# A helical minibinder on a polymerase beta domain

A phenylalanine stands exposed on one helix of a DNA polymerase beta domain protein region from Bacillaceae, with a tyrosine one turn away. This target is paired here with a 66-residue, three-helix minibinder. All structures and binding effects described below are computed, not measured.

Target sequence: MLTSALQQRIIDVLTTKLSPWVIYLFGSYAQGSERPDSDLDLAVAAERTLEPYTLFMTGQEIASLTGKEVDLVDLKAASTVFQVQIISTGQVIYCTNENRRLQYEATVLKMYARLNEERKAILDGIKERGSIYDT

Starting binder: SRAERRLFRRYLKFLIINRLQDAFADAGIKVTKKQLAAPVDAELAKVEGSEGYEEMFEEFKAKMAQ

The two are predicted to dock like this:
């Protein structure tokens, strides 16, 4: 578990450097299953484009601050499936607009549901061909 | 410098691991950054010193100087 003080320091670095509108804590620290050597997993969404270099250097600052390995994810650059994993298992630690967050999460889940329908159709087609060959 | 090369290597690992996490998530396979670290280190060792690697390193240094 992160202390409230340490978590606030992490939020301060992220807001100063990246100007995010939402921050998620995810992975083992969000689930309470962390070990001393566990990575600190953080995800952000911002209005502006986040360059990978900026994301990396911000992560390095948090690693120096916390003494932990840091995984810092830009939600806008992550796949839909990865975004679903983060929003469904993570913890919101900072948000400037809760209605926006709810709309964002609903949008991601709708995209995921559509992706699953497309994959189901493909998989069902494979099963049908497999059944034909079995006969 | 050696310090710059170490930081650059960490930056490349960061980029590659993020792409791999996305790819595995899309395939429905859960992986941790820890599980990916050794395979990524092995692949980086194969290309360290190559012309492409050195070009990326020079670009990284230029970005640090800004």
């Amino acid at each position: 578990m992160l202390t409230s003080a340490l978590q606030q320091r992490i939020i301060d670095v992220l807001t100063t450097k990246l100007s995010p509108w939402v921050i998620y804590l995810f992975g083992s620290y969000a689930q309470g299953s962390e070990r001393p050597d566990s990575d600190l997993d953080l995800a952000v969404a911002a209005e502006r484009t986040l360059e990978p270099y900026t994301l990396f250097m911000t992560g390095q600052e948090i690693a120096s601050l916390t003494g932990k390995e840091v995984d810092l994810v830009d939600l806008k650059a992550a796949s839909t499936v990865f975004q679903v994993q983060i929003i469904s298992t993570g913890q919101v630690i900072y948000c400037t607009n809760e209605n926006r967050r709810l709309q964002y999460e609903a949008t991601v889940l709708k995209m995921y549901a559509r992706l699953n329908e497309e994959r189901k159709a493909i998989l069902d087609g494979i099963k049908e061909r497999g059944s034909i060959y079995d006969t | 410098s050696r310090a710059e090369r170490r930081l650059f290597r960490r930056y490349l690992k960061f980029l590659i691991i993020n792409r791999l996490q996305d790819a595995f998530a899309d395939a429905g396979i859960k992986v941790t950054k820890k599980q990916l670290a050794a395979p990524v280190d092995a692949e980086l060792a194969k290309v360290e010193g190559s012309e492409g690697y050195e070009e990326m390193f020079e670009e990284f240094k230029a970005k640090m100087a800004q």

That phenylalanine is the target's Phe56, and its neighbor is Tyr53. The binder's first helix crosses both and continues toward target Ser79 and Phe82, while its third helix also meets the tyrosine. Each round swaps binder residues in the incumbent, the best design so far, and is judged against it.

## Around target Phe56 and Tyr53

Round 1 makes the swap Arg10→Met, and predicted affinity is essentially unchanged. Arginine lies against target Phe56 and hydrogen-bonds to target Gln60. Methionine keeps only the packing, and binder Asp26 loses a backbone hydrogen bond to target Arg119. Those polar links appear dispensable, but the incumbent stays.

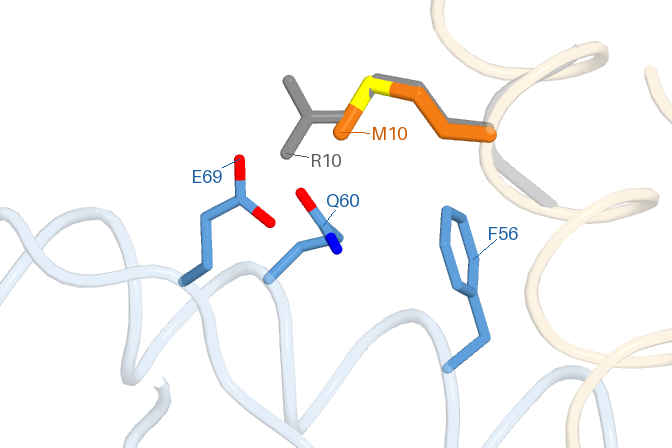
Arg10→Met near target Phe56, Gln60 and Glu69, with the old side chain gray, the new one orange and target residues blue. These views use one predicted model apiece and draw its polar contacts as dashes; the discussion ignores those that don't recur across predictions.

With Lys63→Arg in round 2, the modelled interface holds steady. Either side chain forms a salt bridge with target Glu51 and rests on target Tyr53, as suits a long stem with a positive tip. Lysine remains.

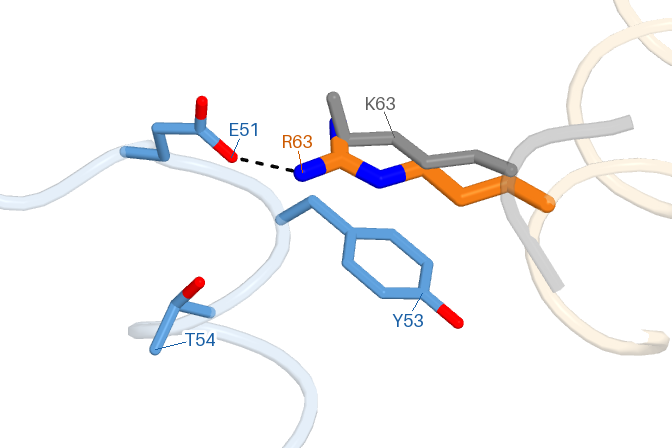
Lys63→Arg beside target Glu51, Tyr53 and Thr54.

Round 3 combines Arg10→Leu + Leu15→Phe, and predicted affinity decreases sharply. The incumbent's Arg10 meets target Phe56 and Gln60, and its Leu15 grazes target Pro52, but the variant has no reliable placement. A branched leucine or a bulkier ring might disturb the fit; the pair does not reveal which.

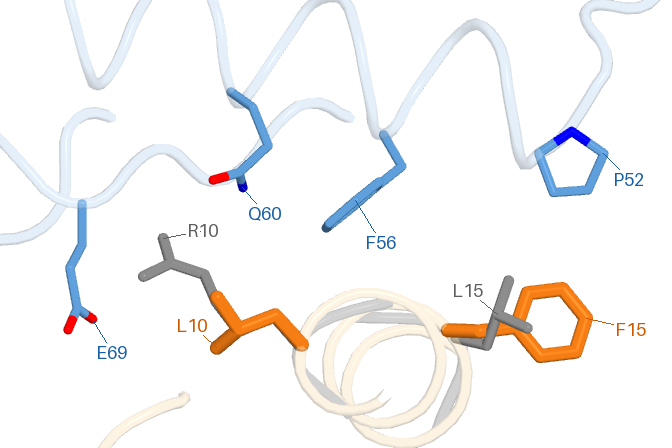
Arg10→Leu + Leu15→Phe with target Pro52, Phe56, Gln60 and Glu69.

Under Tyr11→Trp + Met64→Val, in round 4, the modelled interface deteriorates severely. Binder Tyr11 lies against target Tyr53 and Phe56, and binder Met64 also covers that tyrosine. With one enlarged and the other shortened, the binding geometry becomes uncertain. The aromatic patch may demand a particular shape, though neither swap can be blamed alone.

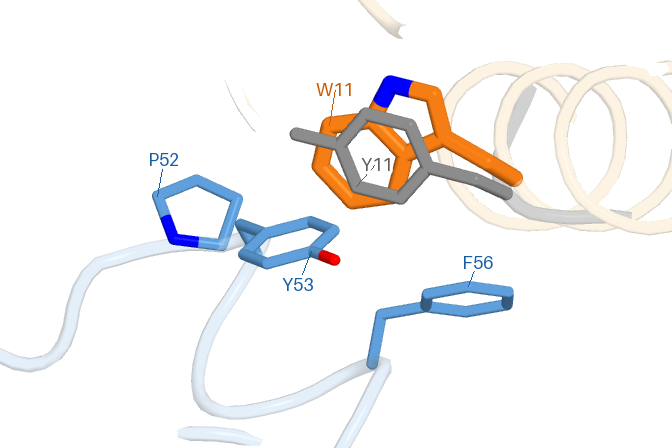
Tyr11→Trp near target Pro52, Tyr53 and Phe56.

## The Ser79 loop and the Glu51 edge

Round 5 brings Ile17→Phe + Asp22→Asn, and predicted affinity increases. Ile17 has no lasting contact, whereas Phe17 reaches target Asp71. Asp22 simply rests on target Ser79; Asn22 packs against Ala78 and Ser79 and hydrogen-bonds to the backbone of Ala77 and Ser79. An amide can donate hydrogen bonds that a carboxylate cannot, which plausibly suits this exposed backbone. The gain belongs to the pair, and both swaps enter the incumbent.

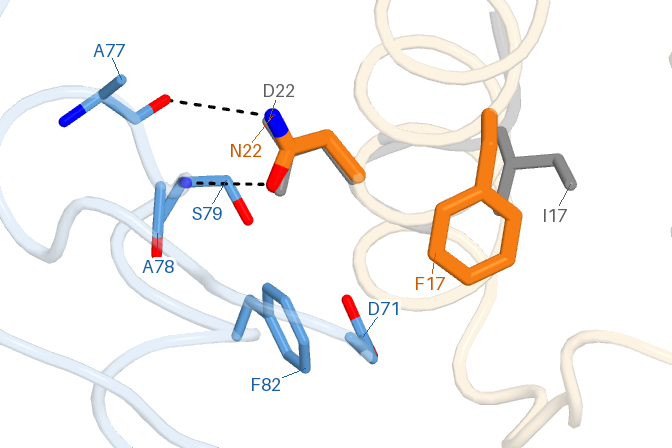
Ile17→Phe + Asp22→Asn with target Asp71, Ala77, Ala78, Ser79 and Phe82.

In round 6, Phe60→Tyr + Lys63→Ile makes the modelled interface deteriorate markedly. Binder Phe60 leans on target Tyr53, but its hydroxylated replacement does not stay in contact. Ile63 still touches that ring while giving up the salt bridge to target Glu51. Either loss, or both, could be responsible.

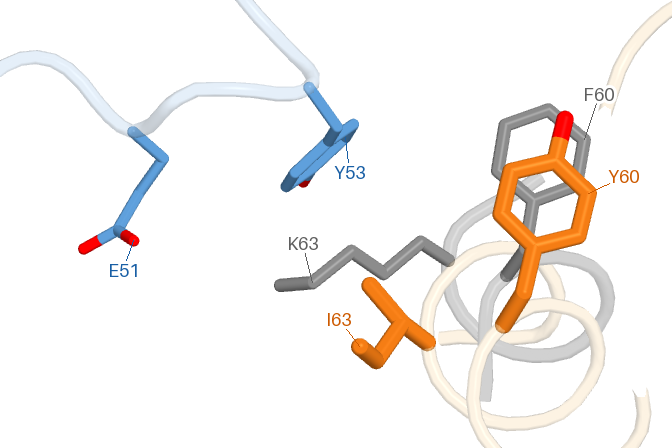
Phe60→Tyr + Lys63→Ile beside target Glu51 and Tyr53.

Round 7 tries Phe17→Asn, with no clear change in predicted affinity. The ring's packing against target Asp71 dwindles to a brush, and binder Lys33 loses contact with target Asp39. Phe17 stays, but its dispensability suggests that Asn22 supplies most of the gain in round 5.

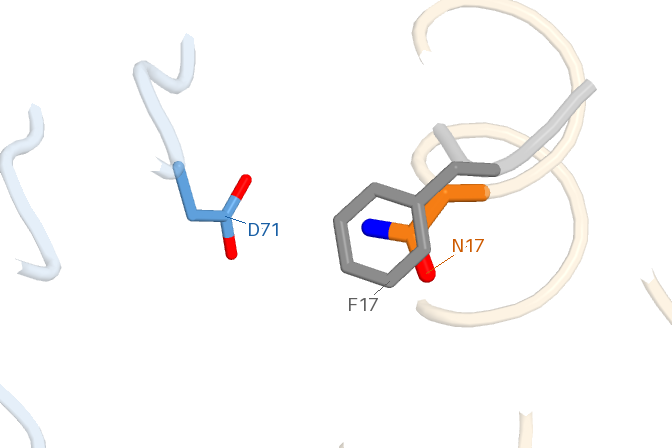
Phe17→Asn next to target Asp71.

## The first helix over Pro52 and Phe56

Phe14→Ile follows in round 8, and predicted affinity decreases steeply. Binder Phe14 sits against target Leu55 and Phe56; with isoleucine, no dependable complex emerges. Both residues are hydrophobic, so the reach and flat face of the ring probably matter.

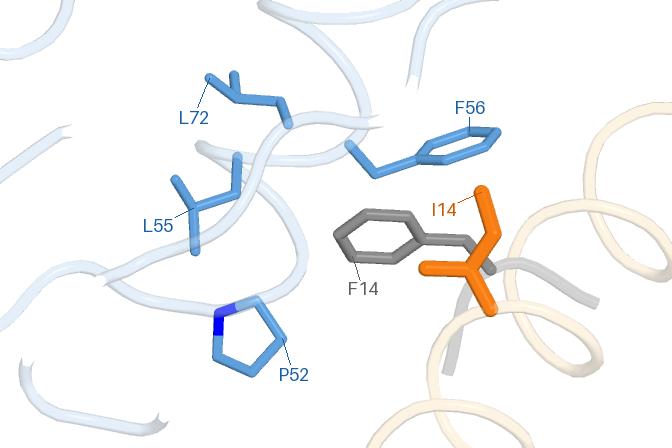
Phe14→Ile among target Pro52, Leu55, Phe56 and Leu72.

Round 9 tests Tyr11→Asn, and the modelled interface deteriorates drastically. Tyrosine spans target Tyr53 and Phe56, while the asparagine variant cannot be positioned with confidence. A short polar amide is presumably a poor partner for two aromatic rings.

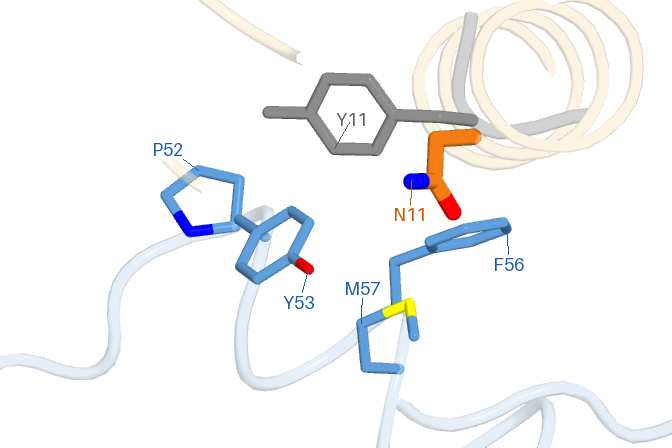
Tyr11→Asn, laid onto the earlier design's pose, with target Pro52, Tyr53, Phe56 and Met57.

For Tyr11→Asp, in round 10, the decrease in predicted affinity is large. The packing on target Tyr53 and Phe56 again gives way to an uncertain arrangement. Burying a carboxylate would be costly, but neutral asparagine fares similarly, so the missing ring is the likelier common cause.

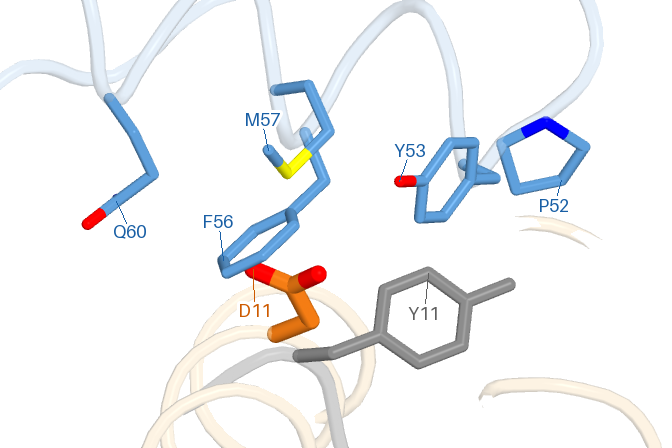
Tyr11→Asp, overlaid on the earlier design's pose, with target Pro52, Tyr53, Phe56, Met57 and Gln60.

Round 11 introduces Leu15→Glu, and the modelled interface deteriorates, though more moderately. Both side chains touch target Pro52, so contacts alone do not explain the result. Glutamate may pay for shedding water beside a nonpolar ring that offers its charge no partner.

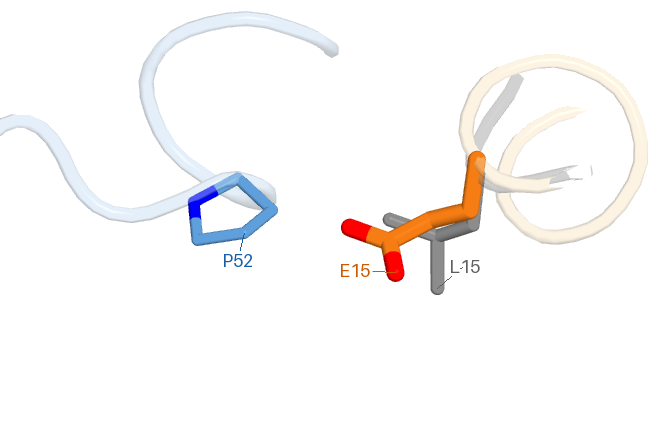
Leu15→Glu against target Pro52.

## Around target Asp71 and Phe82

In round 12, Phe17→Met + Lys30→Arg leaves predicted affinity about level. Met17 lacks the ring's contact with target Asp71, and Arg30, in a binder loop, does not keep lysine's faint touch on target Gln85. Both positions seem peripheral, and neither swap is adopted.

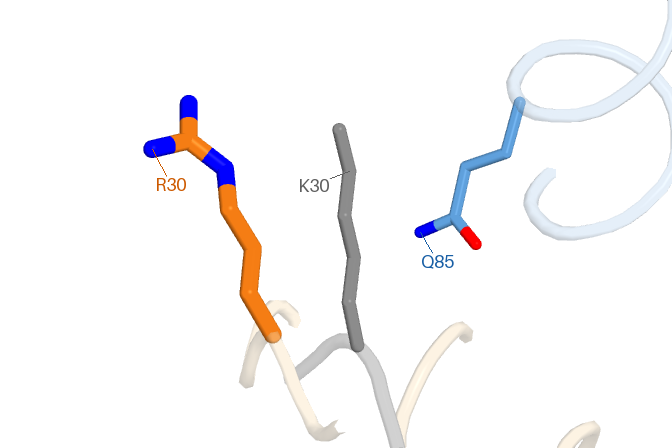
Lys30→Arg near target Gln85.

Round 13 makes the swap Ala25→Leu, and the modelled interface improves. In the incumbent, alanine reaches only target Phe82; leucine covers Val81 as well. Fuller burial of this nonpolar patch probably outweighs the contacts lost between binder Phe17 and target Asp71 and between binder Lys33 and target Asp39. Leu25 is carried forward.

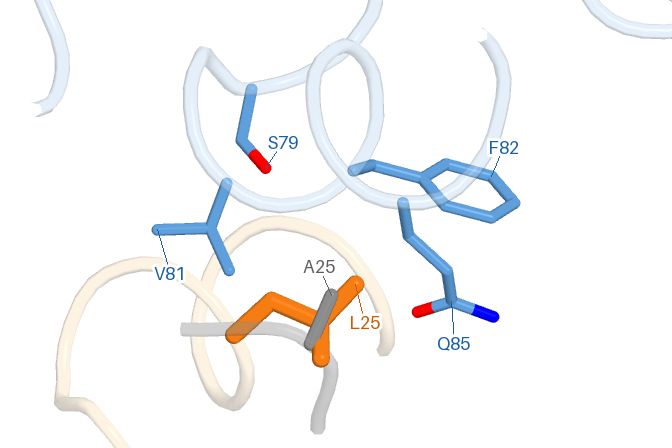
Ala25→Leu with target Ser79, Val81, Phe82 and Gln85.

With Gln21→Arg in round 14, predicted affinity increases. Glutamine rests on target Phe82, and arginine preserves that packing while adding a salt bridge to target Asp71. Its length and charge apparently let it serve both the ring and the acid. Binder Arg10 loses its hydrogen bond to target Gln60, a link that already looks expendable in round 1. Arg21 joins the incumbent.

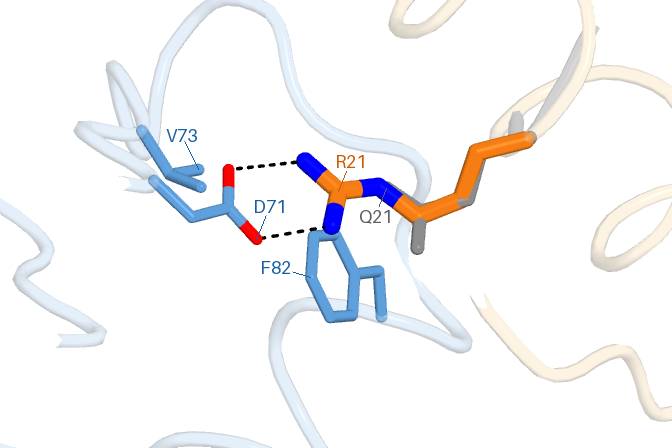
Gln21→Arg with target Asp71, Val73 and Phe82.

## Target Tyr53 and the third helix

Round 15 examines Tyr11→Ala, and predicted affinity decreases greatly. Alanine still touches target Tyr53 and Phe56, but the surrounding contacts shift: binder Leu15 gains target Tyr53, binder Met64 gains target Met57, and binder Phe14 loses target Pro52. A methyl group probably buries too little surface to replace a ring, even with the same partners.

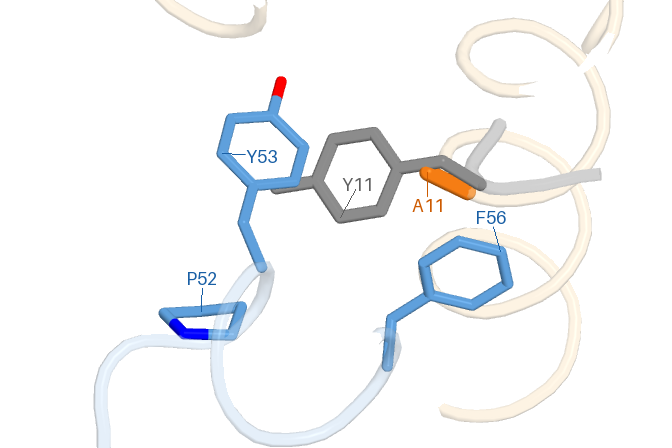
Tyr11→Ala facing target Pro52, Tyr53 and Phe56.

After Lys63→Leu in round 16, the modelled interface is neither better nor worse to any clear degree. Leucine keeps the packing on target Tyr53 without the salt bridge to target Glu51, and binder Phe14 slips off target Pro52. Lysine stays, although its charge appears optional. This casts suspicion on Phe60→Tyr in round 6, without clearing the differently branched isoleucine.

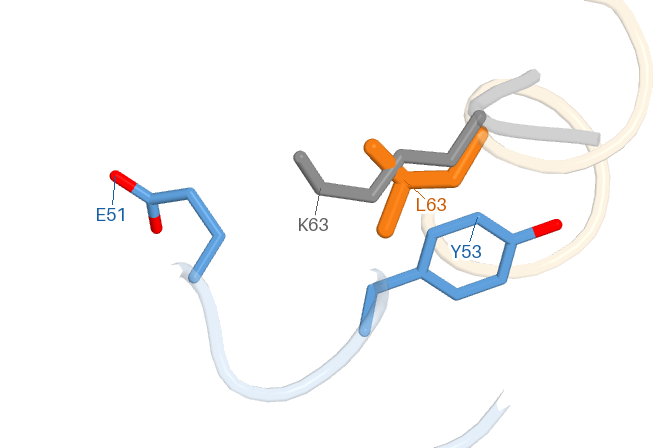
Lys63→Leu beside target Glu51 and Tyr53.

Round 17 alters the binder's own position 53 with Tyr53→His, and predicted affinity barely moves. Neither side chain on this part of the third helix has a persistent target contact, which fits the outcome. The incumbent stands.

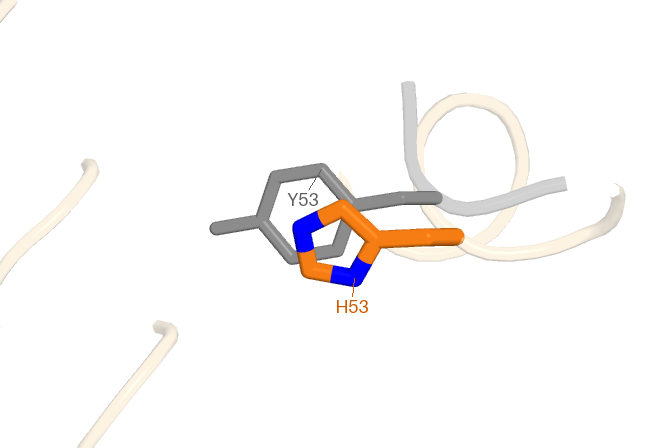
Binder Tyr53→His, with no target residue close enough to be drawn.

## The whole interface

The best design is the one from round 14, carrying Ile17→Phe + Gln21→Arg + Asp22→Asn + Ala25→Leu. Its modelled interface is confidently placed and greatly improved over the start.

Final binder: SRAERRLFRRYLKFLIFNRLRNAFLDAGIKVTKKQLAAPVDAELAKVEGSEGYEEMFEEFKAKMAQ

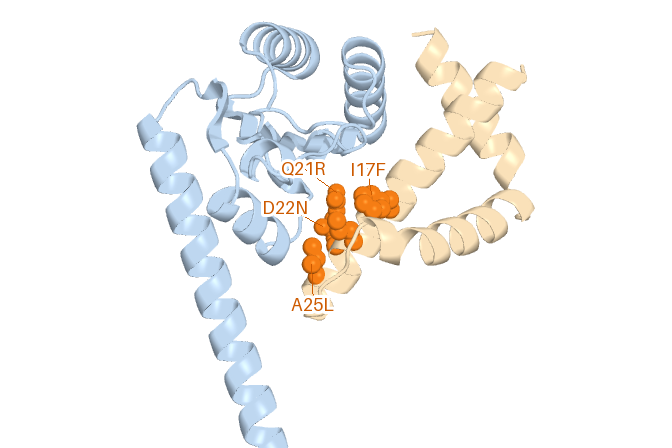
The final complex, with the target pale blue, the binder pale orange and side chains that differ from the start shown as orange spheres.

The predictions favor aromatic packing on the target surface formed by Pro52, Tyr53, Leu55 and Phe56. The binder should keep Tyr11 and Phe14 there, with nonpolar Leu15 alongside. Phe60 and Met64 are prudent to retain against target Tyr53, although each is changed only within a pair.

Toward target Phe82, the models prefer a long cation at binder position 21 to reach target Asp71, an amide at 22 for the backbone of Ala77 and Ser79, and a sizeable aliphatic group at 25 over Val81 and Phe82. Binder Lys33 forms salt bridges with target Asp39, Asp41 and Asp71 in the final model, but its contribution is untested.

Binder positions 10, 17, 30, 53 and 63 each tolerate at least one replacement. What the predictions disfavor is a small or polar residue in place of Tyr11, isoleucine in place of Phe14, and an acid at position 15 against target Pro52.